The target is a cyclase from Actinomycetota, and the binder is a 64-residue minibinder.

Target sequence: MTVFTARTSAEAVVAAPRQAIWDALTDPDTLASLTPFLKRITPEGDSHWRWEMTGLDVLPIEVAPVFTEKMEFVELERIDFHHDPPAGRTERTAVTGWYVLKEVEGGTHLATSLEIALDLPLPKLSSKVVTTAMRGVIDQMGDRFSRNLLDHLGIDPKA

Starting binder sequence: SMSAPERAMRRIREALREVIEDMRREYGGGSPEFKRARRYLLAFVEIALSMLRTFRDQVRADAQ

This is the structural model for those sequences.
Amino acid sequence: MTVFTARTSAEAVVAAPRQAIWDALTDPDTLASLTPFLKRITPEGDSHWRWEMTGLDVLPIEVAPVFTEKMEFVELERIDFHHDPPAGRTERTAVTGWYVLKEVEGGTHLATSLEIALDLPLPKLSSKVVTTAMRGVIDQMGDRFSRNLLDHLGIDPKA
Amino acid sequence: SMSAPERAMRRIREALREVIEDMRREYGGGSPEFKRARRYLLAFVEIALSMLRTFRDQVRADAQ
């Protein structure tokens, strides 16, 4: 078993108030609808959200497309999430990330960071293939998420 | 002569062949461990091919 990790980050000024962006990011159903490859987000109490993936079903059953995240909110300012599975459960996908919102002239400065770690039965020698594919998926998620968020807010992406 | 995309594809195939050969040496050819590792590796190759198709389509759209 080897752990493979990939990261991405992005920032932009979004022509919308913080409240509109905050509402989208803190509603599990909305966030799931905006995020590619995400089937459902289910709150499970104690600020834990269960994330279920879709569209990556080519991976074998041992890598469950489900991971549990501890969510931490500072209203209108910051969202943090990190992997925190239920006791006695092994989840081989771990995600860590955050959103930061800052009011600026012209709207909201939105910054994001995401790190995905996969625990796979592959030798370390496969790292180039695995991490290249992971970065490709994460970059596509970020690009599509950005477009989906702007469409949700009614903003022309040319701006 | 080979085009740039054909050269890139040949390099990808050669790199994959090297990884598979290294896995065969580490796990033993025909072993359950080798077969599982190959299945995971091929799954990630499939993901990478899907990403390349998306990139190609985006390049074509941007060329207007």
């Amino acid at each position: 078993m080897t752990v493979f990790t990939a990261r991405t980050s992005a920032e932009a000024v979004v022509a919308a108030p913080r409240q509109a962006i905050w509402d989208a990011l803190t509603d599990p159903d909305t966030l799931a609808s905006l995020t590619p490859f995400l089937k459902r987000i289910t709150p499970e109490g104690d600020s834990h959200w269960r994330w279920e993936m879709t569209g990556l079903d080519v991976l074998p059953i041992e890598v469950a497309p489900v991971f549990t995240e501890k969510m931490e909110f500072v209203e209108l300012e910051r969202i943090d999430f990190h992997h925190d599975p239920p006791a006695g459960r092994t989840e081989r996908t771990a995600v860590t990330g955050w959103y930061v919102l800052k009011e600026v002239e012209g709207g909201t400065h939105l910054a994001t960071s995401l790190e995905i770690a996969l625990d796979l039965p592959l030798p370390k020698l496969s790292s180039k293939v695995v991490t290249t594919a992971m970065r490709g998926v994460i970059d596509q998620m970020g690009d599509r998420f950005s477009r989906n968020l702007l469409d949700h807010l009614g903003i022309d992406p040319k701006a | 002569s080979m085009s740039a995309p054909e050269r890139a594809m040949r390099r990808i195939r050669e790199a994959l062949r090297e990884v598979i050969e290294d896995m065969r040496r580490e796990y033993g050819g025909g072993s359950p461990e080798f077969k599982r590792a190959r299945r995971y590796l091929l799954a990630f190759v499939e993901i990478a091919l899907s990403m390349l198709r998306t990139f190609r389509d985006q390049v074509r759209a941007d060329a207007q």

Every structure and every effect on binding described here is computed, judged from how a structure prediction model rated the interface; nothing was measured.

## M51Y

The first mutant carried one change, M51Y, in helix 2 of the binder. It was predicted to be tolerated, with no real gain or loss, so the starting design remained the baseline. M51 lay against the target's G136, V137 and Q140. Y51 kept only G136, while the binder's A48 picked up a contact with A133. The larger, more polar ring probably fitted this patch less fully, but the modelled cost was negligible.

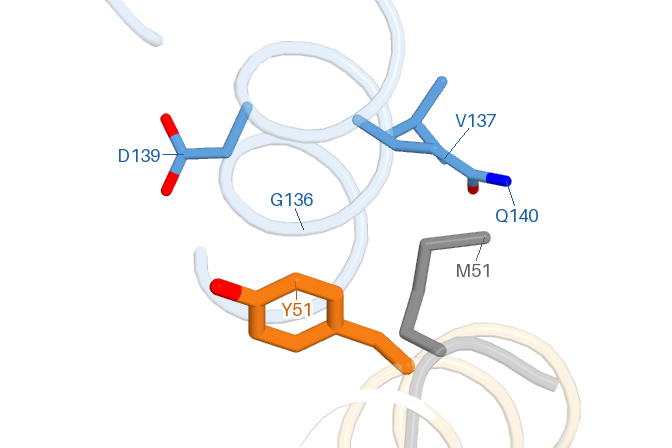
Close-up of M51Y near target residues G136, V137 and Q140, with the old side chain in gray, the new one in orange and the target in blue. Each close-up shows one of several predicted models, with close polar atoms joined by dashes; some don't hold up in repeat predictions, and the text doesn't count them.

## F44Y

This mutant changed F44, in the middle of helix 2, to tyrosine. The change was predicted to be damaging, and the baseline stood. F44 was buried among L59, L118, L120, V130 and A133 of the target, an almost wholly nonpolar pocket. The model did not settle on a reliable placement for Y44, so its new contacts are unknown. A likely reason for the loss is the added hydroxyl, which is polar and poorly suited to such greasy surroundings.

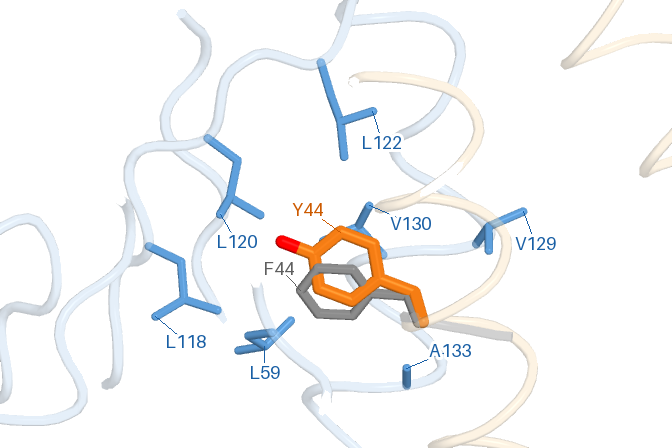
Close-up of F44Y, with the variant laid onto the earlier design's pose, near target residues L59, L118, L120, V130 and A133.

## L41Y

Here L41, also in helix 2, became tyrosine. The mutant was predicted to be a far stronger binder than the starting design, and it became the new baseline. L41 had touched only V129 of the target; Y41 reached both S126 and V129, and its larger side chain may have helped cover that helix.

The binder also shifted on the target, so the local contacts are only part of the story. P5 now met Q140, I12 met A133, and E18 formed a salt bridge with K128. In exchange, D22 lost L125, R36 lost P121 and Y40 lost L120.

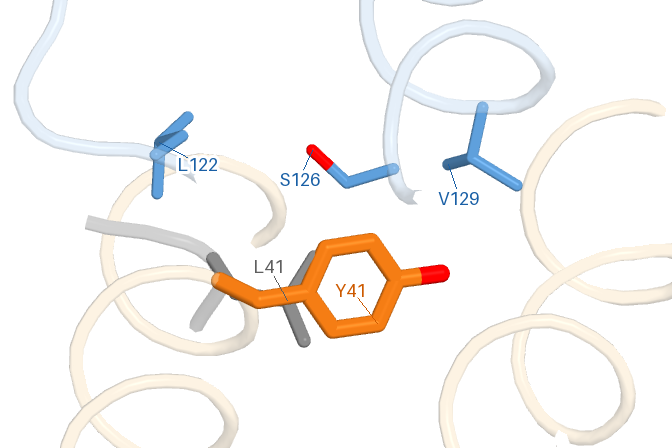
Close-up of L41Y near target residues S126 and V129.

## L16M, A43V and F55R

Three changes came together: L16M in helix 1, and A43V and F55R in helix 2. The combination was predicted to destabilize the complex severely, and the Y41 design stayed the baseline. L16 had made only a glancing contact with V129, and M16 held no lasting one. A43 had rested on V58 and I61, whereas V43 just grazed L59.

F55 had covered P36, F37, Q140, M141 and R144. R55 instead formed a salt bridge with D139, and the binder shifted again, breaking the E18 to K128 salt bridge. Trading a broad aromatic contact for a charged one may have hurt, though the three changes cannot be separated.

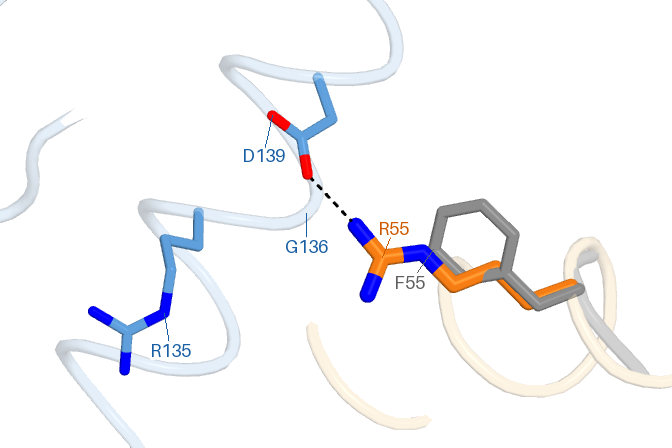
Close-up of F55R, with the old binder laid onto the new pose, near target residues R135, G136 and D139.

## Y40R, I47Y and D62E

All three of these changes were in helix 2. Together they had a strongly negative predicted effect, and the baseline was kept. In it, Y40 packed against P60, I61 and P121 of the target, I47 sat among L56, D57, V58 and I61, and D62 formed salt bridges with R144 and R147. None of the three new side chains was placed reliably, so there are no new contacts to compare. Putting a bulky tyrosine where isoleucine had fitted is one plausible source of trouble, but this mutant alone cannot show it.

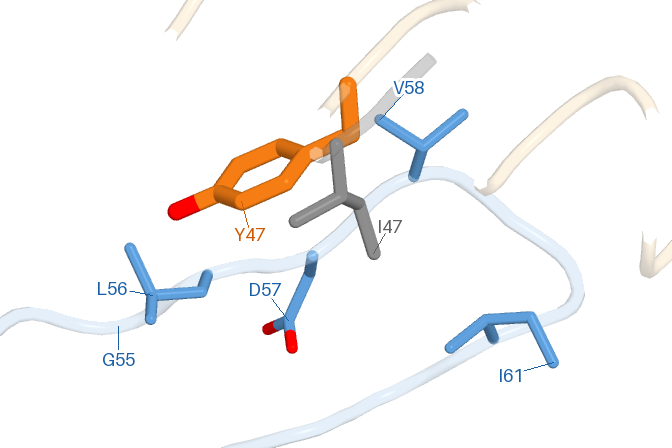
Close-up of I47Y, with the variant laid onto the earlier design's pose, near target residues L56, D57, V58 and I61.

## M23F

A single change in helix 1 replaced M23 with phenylalanine. It was predicted to be highly damaging, and the baseline did not move. M23 had packed against P123 and L125 of the target. F23 had no dependable modelled position, so its contacts cannot be read. Both side chains are nonpolar, which makes polarity an unlikely cause; the bulk and stiffness of the aromatic ring are a more reasonable guess.

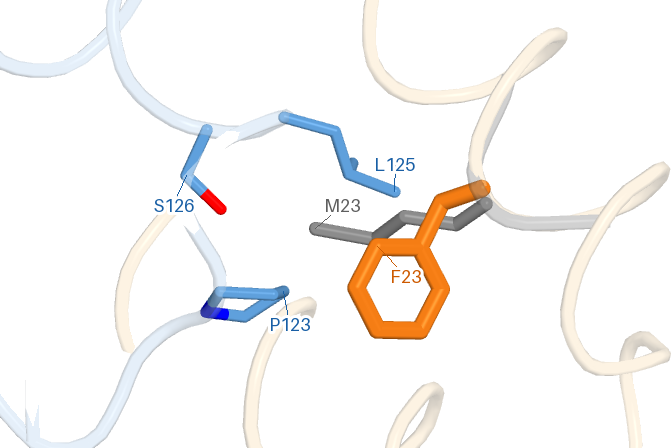
Close-up of M23F near target residues P123 and L125.

## I12T

Next, I12 in helix 1 became threonine. The mutant was expected to bind about as well as the baseline, which was retained. T12 still touched A133, as I12 had. Around it, A15 and L16 gained V129 and Y41 gained L122, while V19 lost S126, M23 lost P123 and E26 lost L125. With contacts both won and lost, the smaller and more polar threonine appeared acceptable beside the small A133.

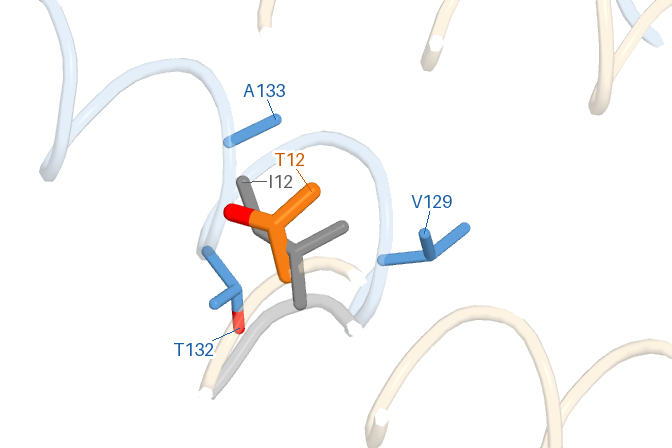
Close-up of I12T near target residues V129, T132 and A133.

## L52V

This mutant shortened L52, in helix 2, to valine. It was predicted to be a much weaker binder, and the baseline carried on unchanged. The direct contact does not explain so large a drop, since L52 and V52 both packed on V137 of the target. Elsewhere, I12 and A15 gained contacts with T132 and A15 gained V129, but M23 lost P123, E26 lost L125 and Y41 lost S126. Those losses may have contributed; the cause remains open.

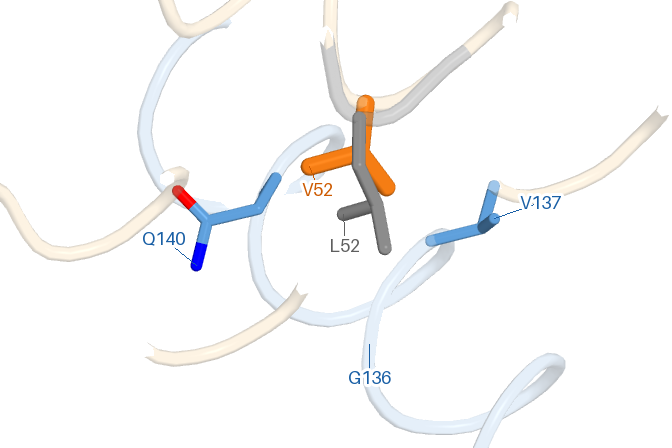
Close-up of L52V near target residues G136, V137 and Q140.

## Y40R, Y41L and Q58L

This mutant combined three helix 2 changes: Y40R, Y41L and Q58L. Together they were predicted to be advantageous, and the result became the new baseline. R40 kept the contacts with I61 and P121 but gave up P60. L41, a return to the starting residue, packed on L122, S126 and V129, one target residue more than Y41 had reached. L58 still packed on R144 but lost the hydrogen bond that Q58 had made to it.

I12 also gained T132, and A15 and L16 gained V129, while M23 lost P123. The closer nonpolar packing may account for the gain, but no single change can claim it.

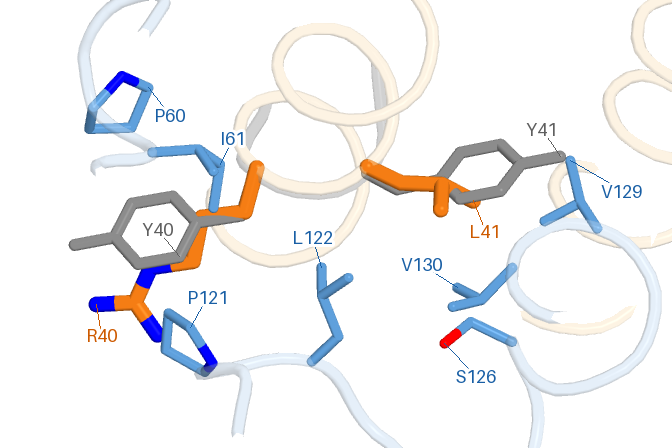
Close-up of Y40R and Y41L near target residues I61, P121, L122, S126 and V129.

## M23V, L52Q and L58Q

One change in helix 1, M23V, was joined by L52Q and L58Q in helix 2. The trio was predicted to be neutral overall, and the R40, L41, L58 design remained the baseline. V23 kept the contact with L125. Q52 gave up its packing on V137 and Q140 for a hydrogen bond to the backbone of G136, and Q58 regained a hydrogen bond to R144 while still packing on it.

V19 and Y27 lost L125, and L41 lost S126. The new polar contacts may have offset these losses.

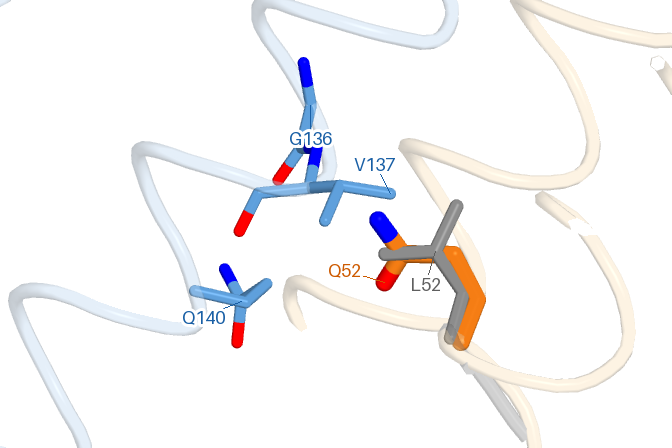
Close-up of L52Q near target residues G136, V137 and Q140.

## P5L, L41F and F55M

P5L in helix 1 was paired with L41F and F55M in helix 2. This mutant was expected to be a weaker binder, and the baseline held. L5 stayed on Q140. F41 exchanged L122 for V130 while keeping S126 and V129. M55 kept F37, Q140 and M141 but lost P36 and R144.

M23 and Y27 gained P123, yet I12 lost T132 and A15 lost both K128 and V129. The narrower coverage by M55 may have mattered, though F41 and L5 could share the blame.

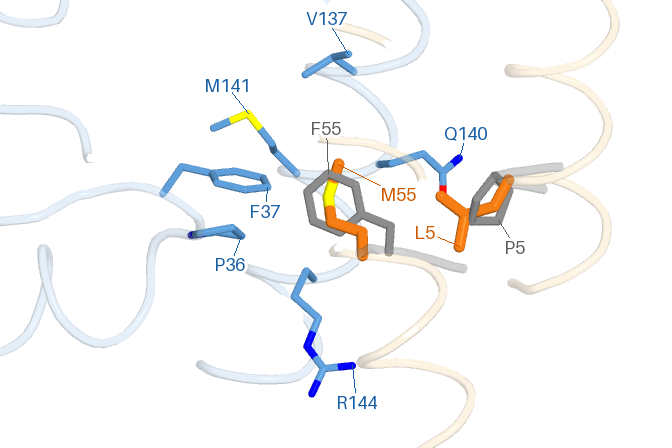
Close-up of F55M and P5L near target residues P36, F37, Q140, M141 and R144.

## A15V, F55L and D62E

A15V in helix 1 was combined with F55L and D62E in helix 2. The predicted effect was close to nil, so the baseline continued. V15 matched A15 on K128 and V129, and L55 reached all five target residues that F55 had touched. E62 kept the salt bridges with R144 and R147, but it lost a backbone hydrogen bond to K158 and came near the like-charged D151. V19 also lost L125. The preserved main contacts fit the small overall effect.

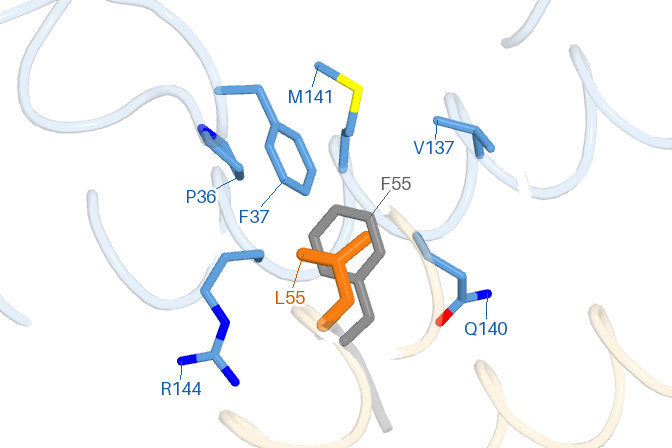
Close-up of F55L near target residues P36, F37, Q140, M141 and R144.

## Y27L

Y27, near the end of helix 1, was changed to leucine. The change was predicted to be tolerated, and the baseline was not replaced. Y27 had packed on L125 of the target, while L27 held no steady contact. V19 also lost L125, R40 lost I61 and A43 lost V58. That these losses cost so little suggests Y27 contributes little on its own.

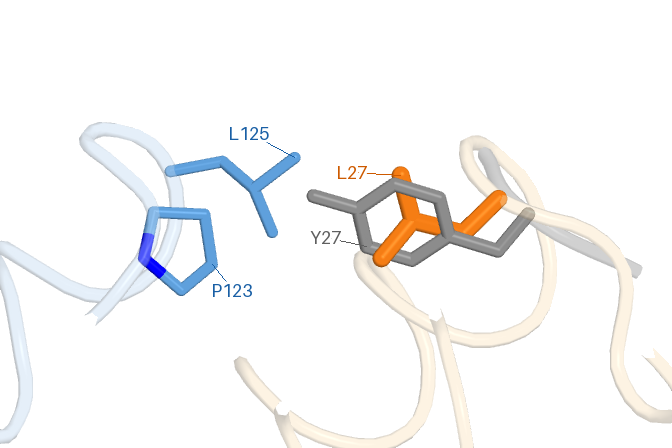
Close-up of Y27L near target residues P123 and L125.

## A4R, E18D and E26L

These three changes were all in helix 1. The mutant was predicted to bind about equally well, leaving the baseline as it was. A4 had hardly met Q140, while R4 formed a salt bridge with D143. D18 preserved the salt bridge to K128, and L26 stayed on L125. M23 gained P123, but V19 and L41 lost S126, and D62 lost its backbone hydrogen bond to K158. The new charge pair may have been balanced by those losses.

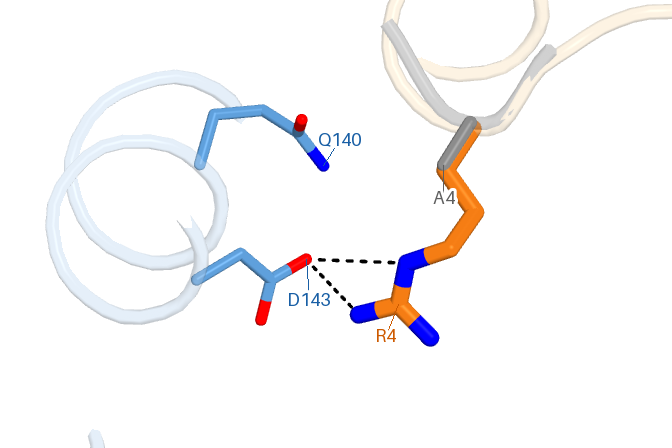
Close-up of A4R near target residues Q140 and D143.

## P5A

P5, at the start of helix 1, became alanine. No meaningful effect was predicted, and the baseline stayed. A5 kept the contact with Q140, and the only listed loss was the backbone hydrogen bond from D62 to K158. A small nonpolar side chain seems to be enough here.

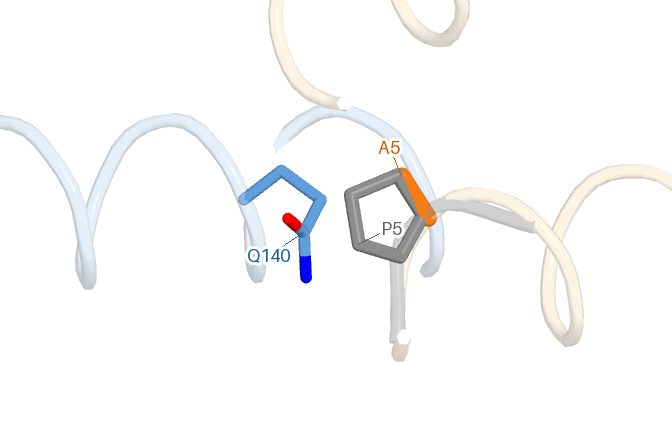
Close-up of P5A near target residue Q140.

## L58V

L58, toward the end of helix 2, was shortened to valine. The mutant was predicted to be on a par with the baseline, which was left in place. V58 still packed on R144, although D62 again lost its backbone hydrogen bond to K158. The shorter side chain evidently kept enough contact in the model.

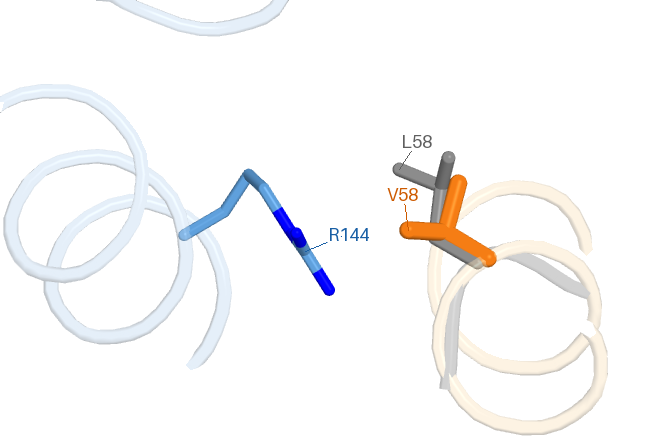
Close-up of L58V near target residue R144.

## What this target wants from a binder

The best design overall was the Y40R, Y41L, Q58L mutant. It differs from the starting design only by Y40R and Q58L, because position 41 returned to leucine, and it is predicted to be a far stronger binder than that start.

Final binder sequence: SMSAPERAMRRIREALREVIEDMRREYGGGSPEFKRARRRLLAFVEIALSMLRTFRDLVRADAQ

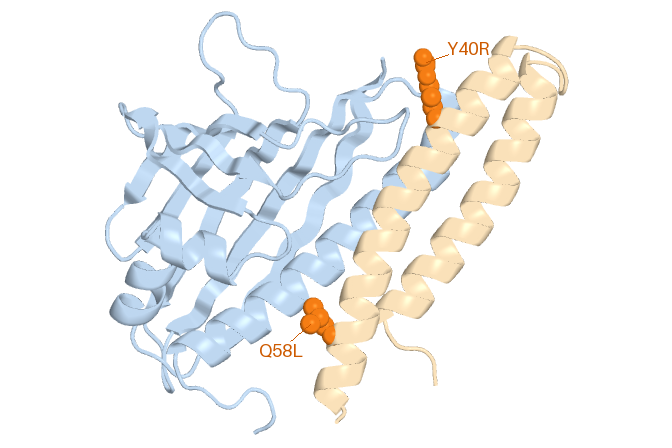
The whole final complex, with the target in pale blue, the binder in pale orange and the side chains that differ from the start as orange spheres.

The predictions favor a mostly nonpolar helix 2. F44 should stay phenylalanine, since even an added hydroxyl was unfavorable among L118, L120 and V130. Position 55 appears to want a nonpolar side chain that covers P36, F37, Q140, M141 and R144: leucine did so in a neutral combination, while methionine and arginine appeared in losing ones. I47 is best left alone, as its only replacement, tyrosine, came in a heavily damaging set.

Position 41 depends on its surroundings. Tyrosine helped the starting design, yet leucine belonged to the later, better combination. Position 52 should not be valine; glutamine was acceptable alongside other changes. At position 23, methionine is a safe choice and phenylalanine one to avoid, with valine tolerated in a combination.

Charge matters at the edges. An acid at 18 can pair with K128, and one at 62 with R144 and R147. Arginine at 40 appeared in both a losing and a winning set, so its own value is unsettled. Positions 5, 12, 27 and 58 look forgiving, which makes them reasonable places to vary other properties.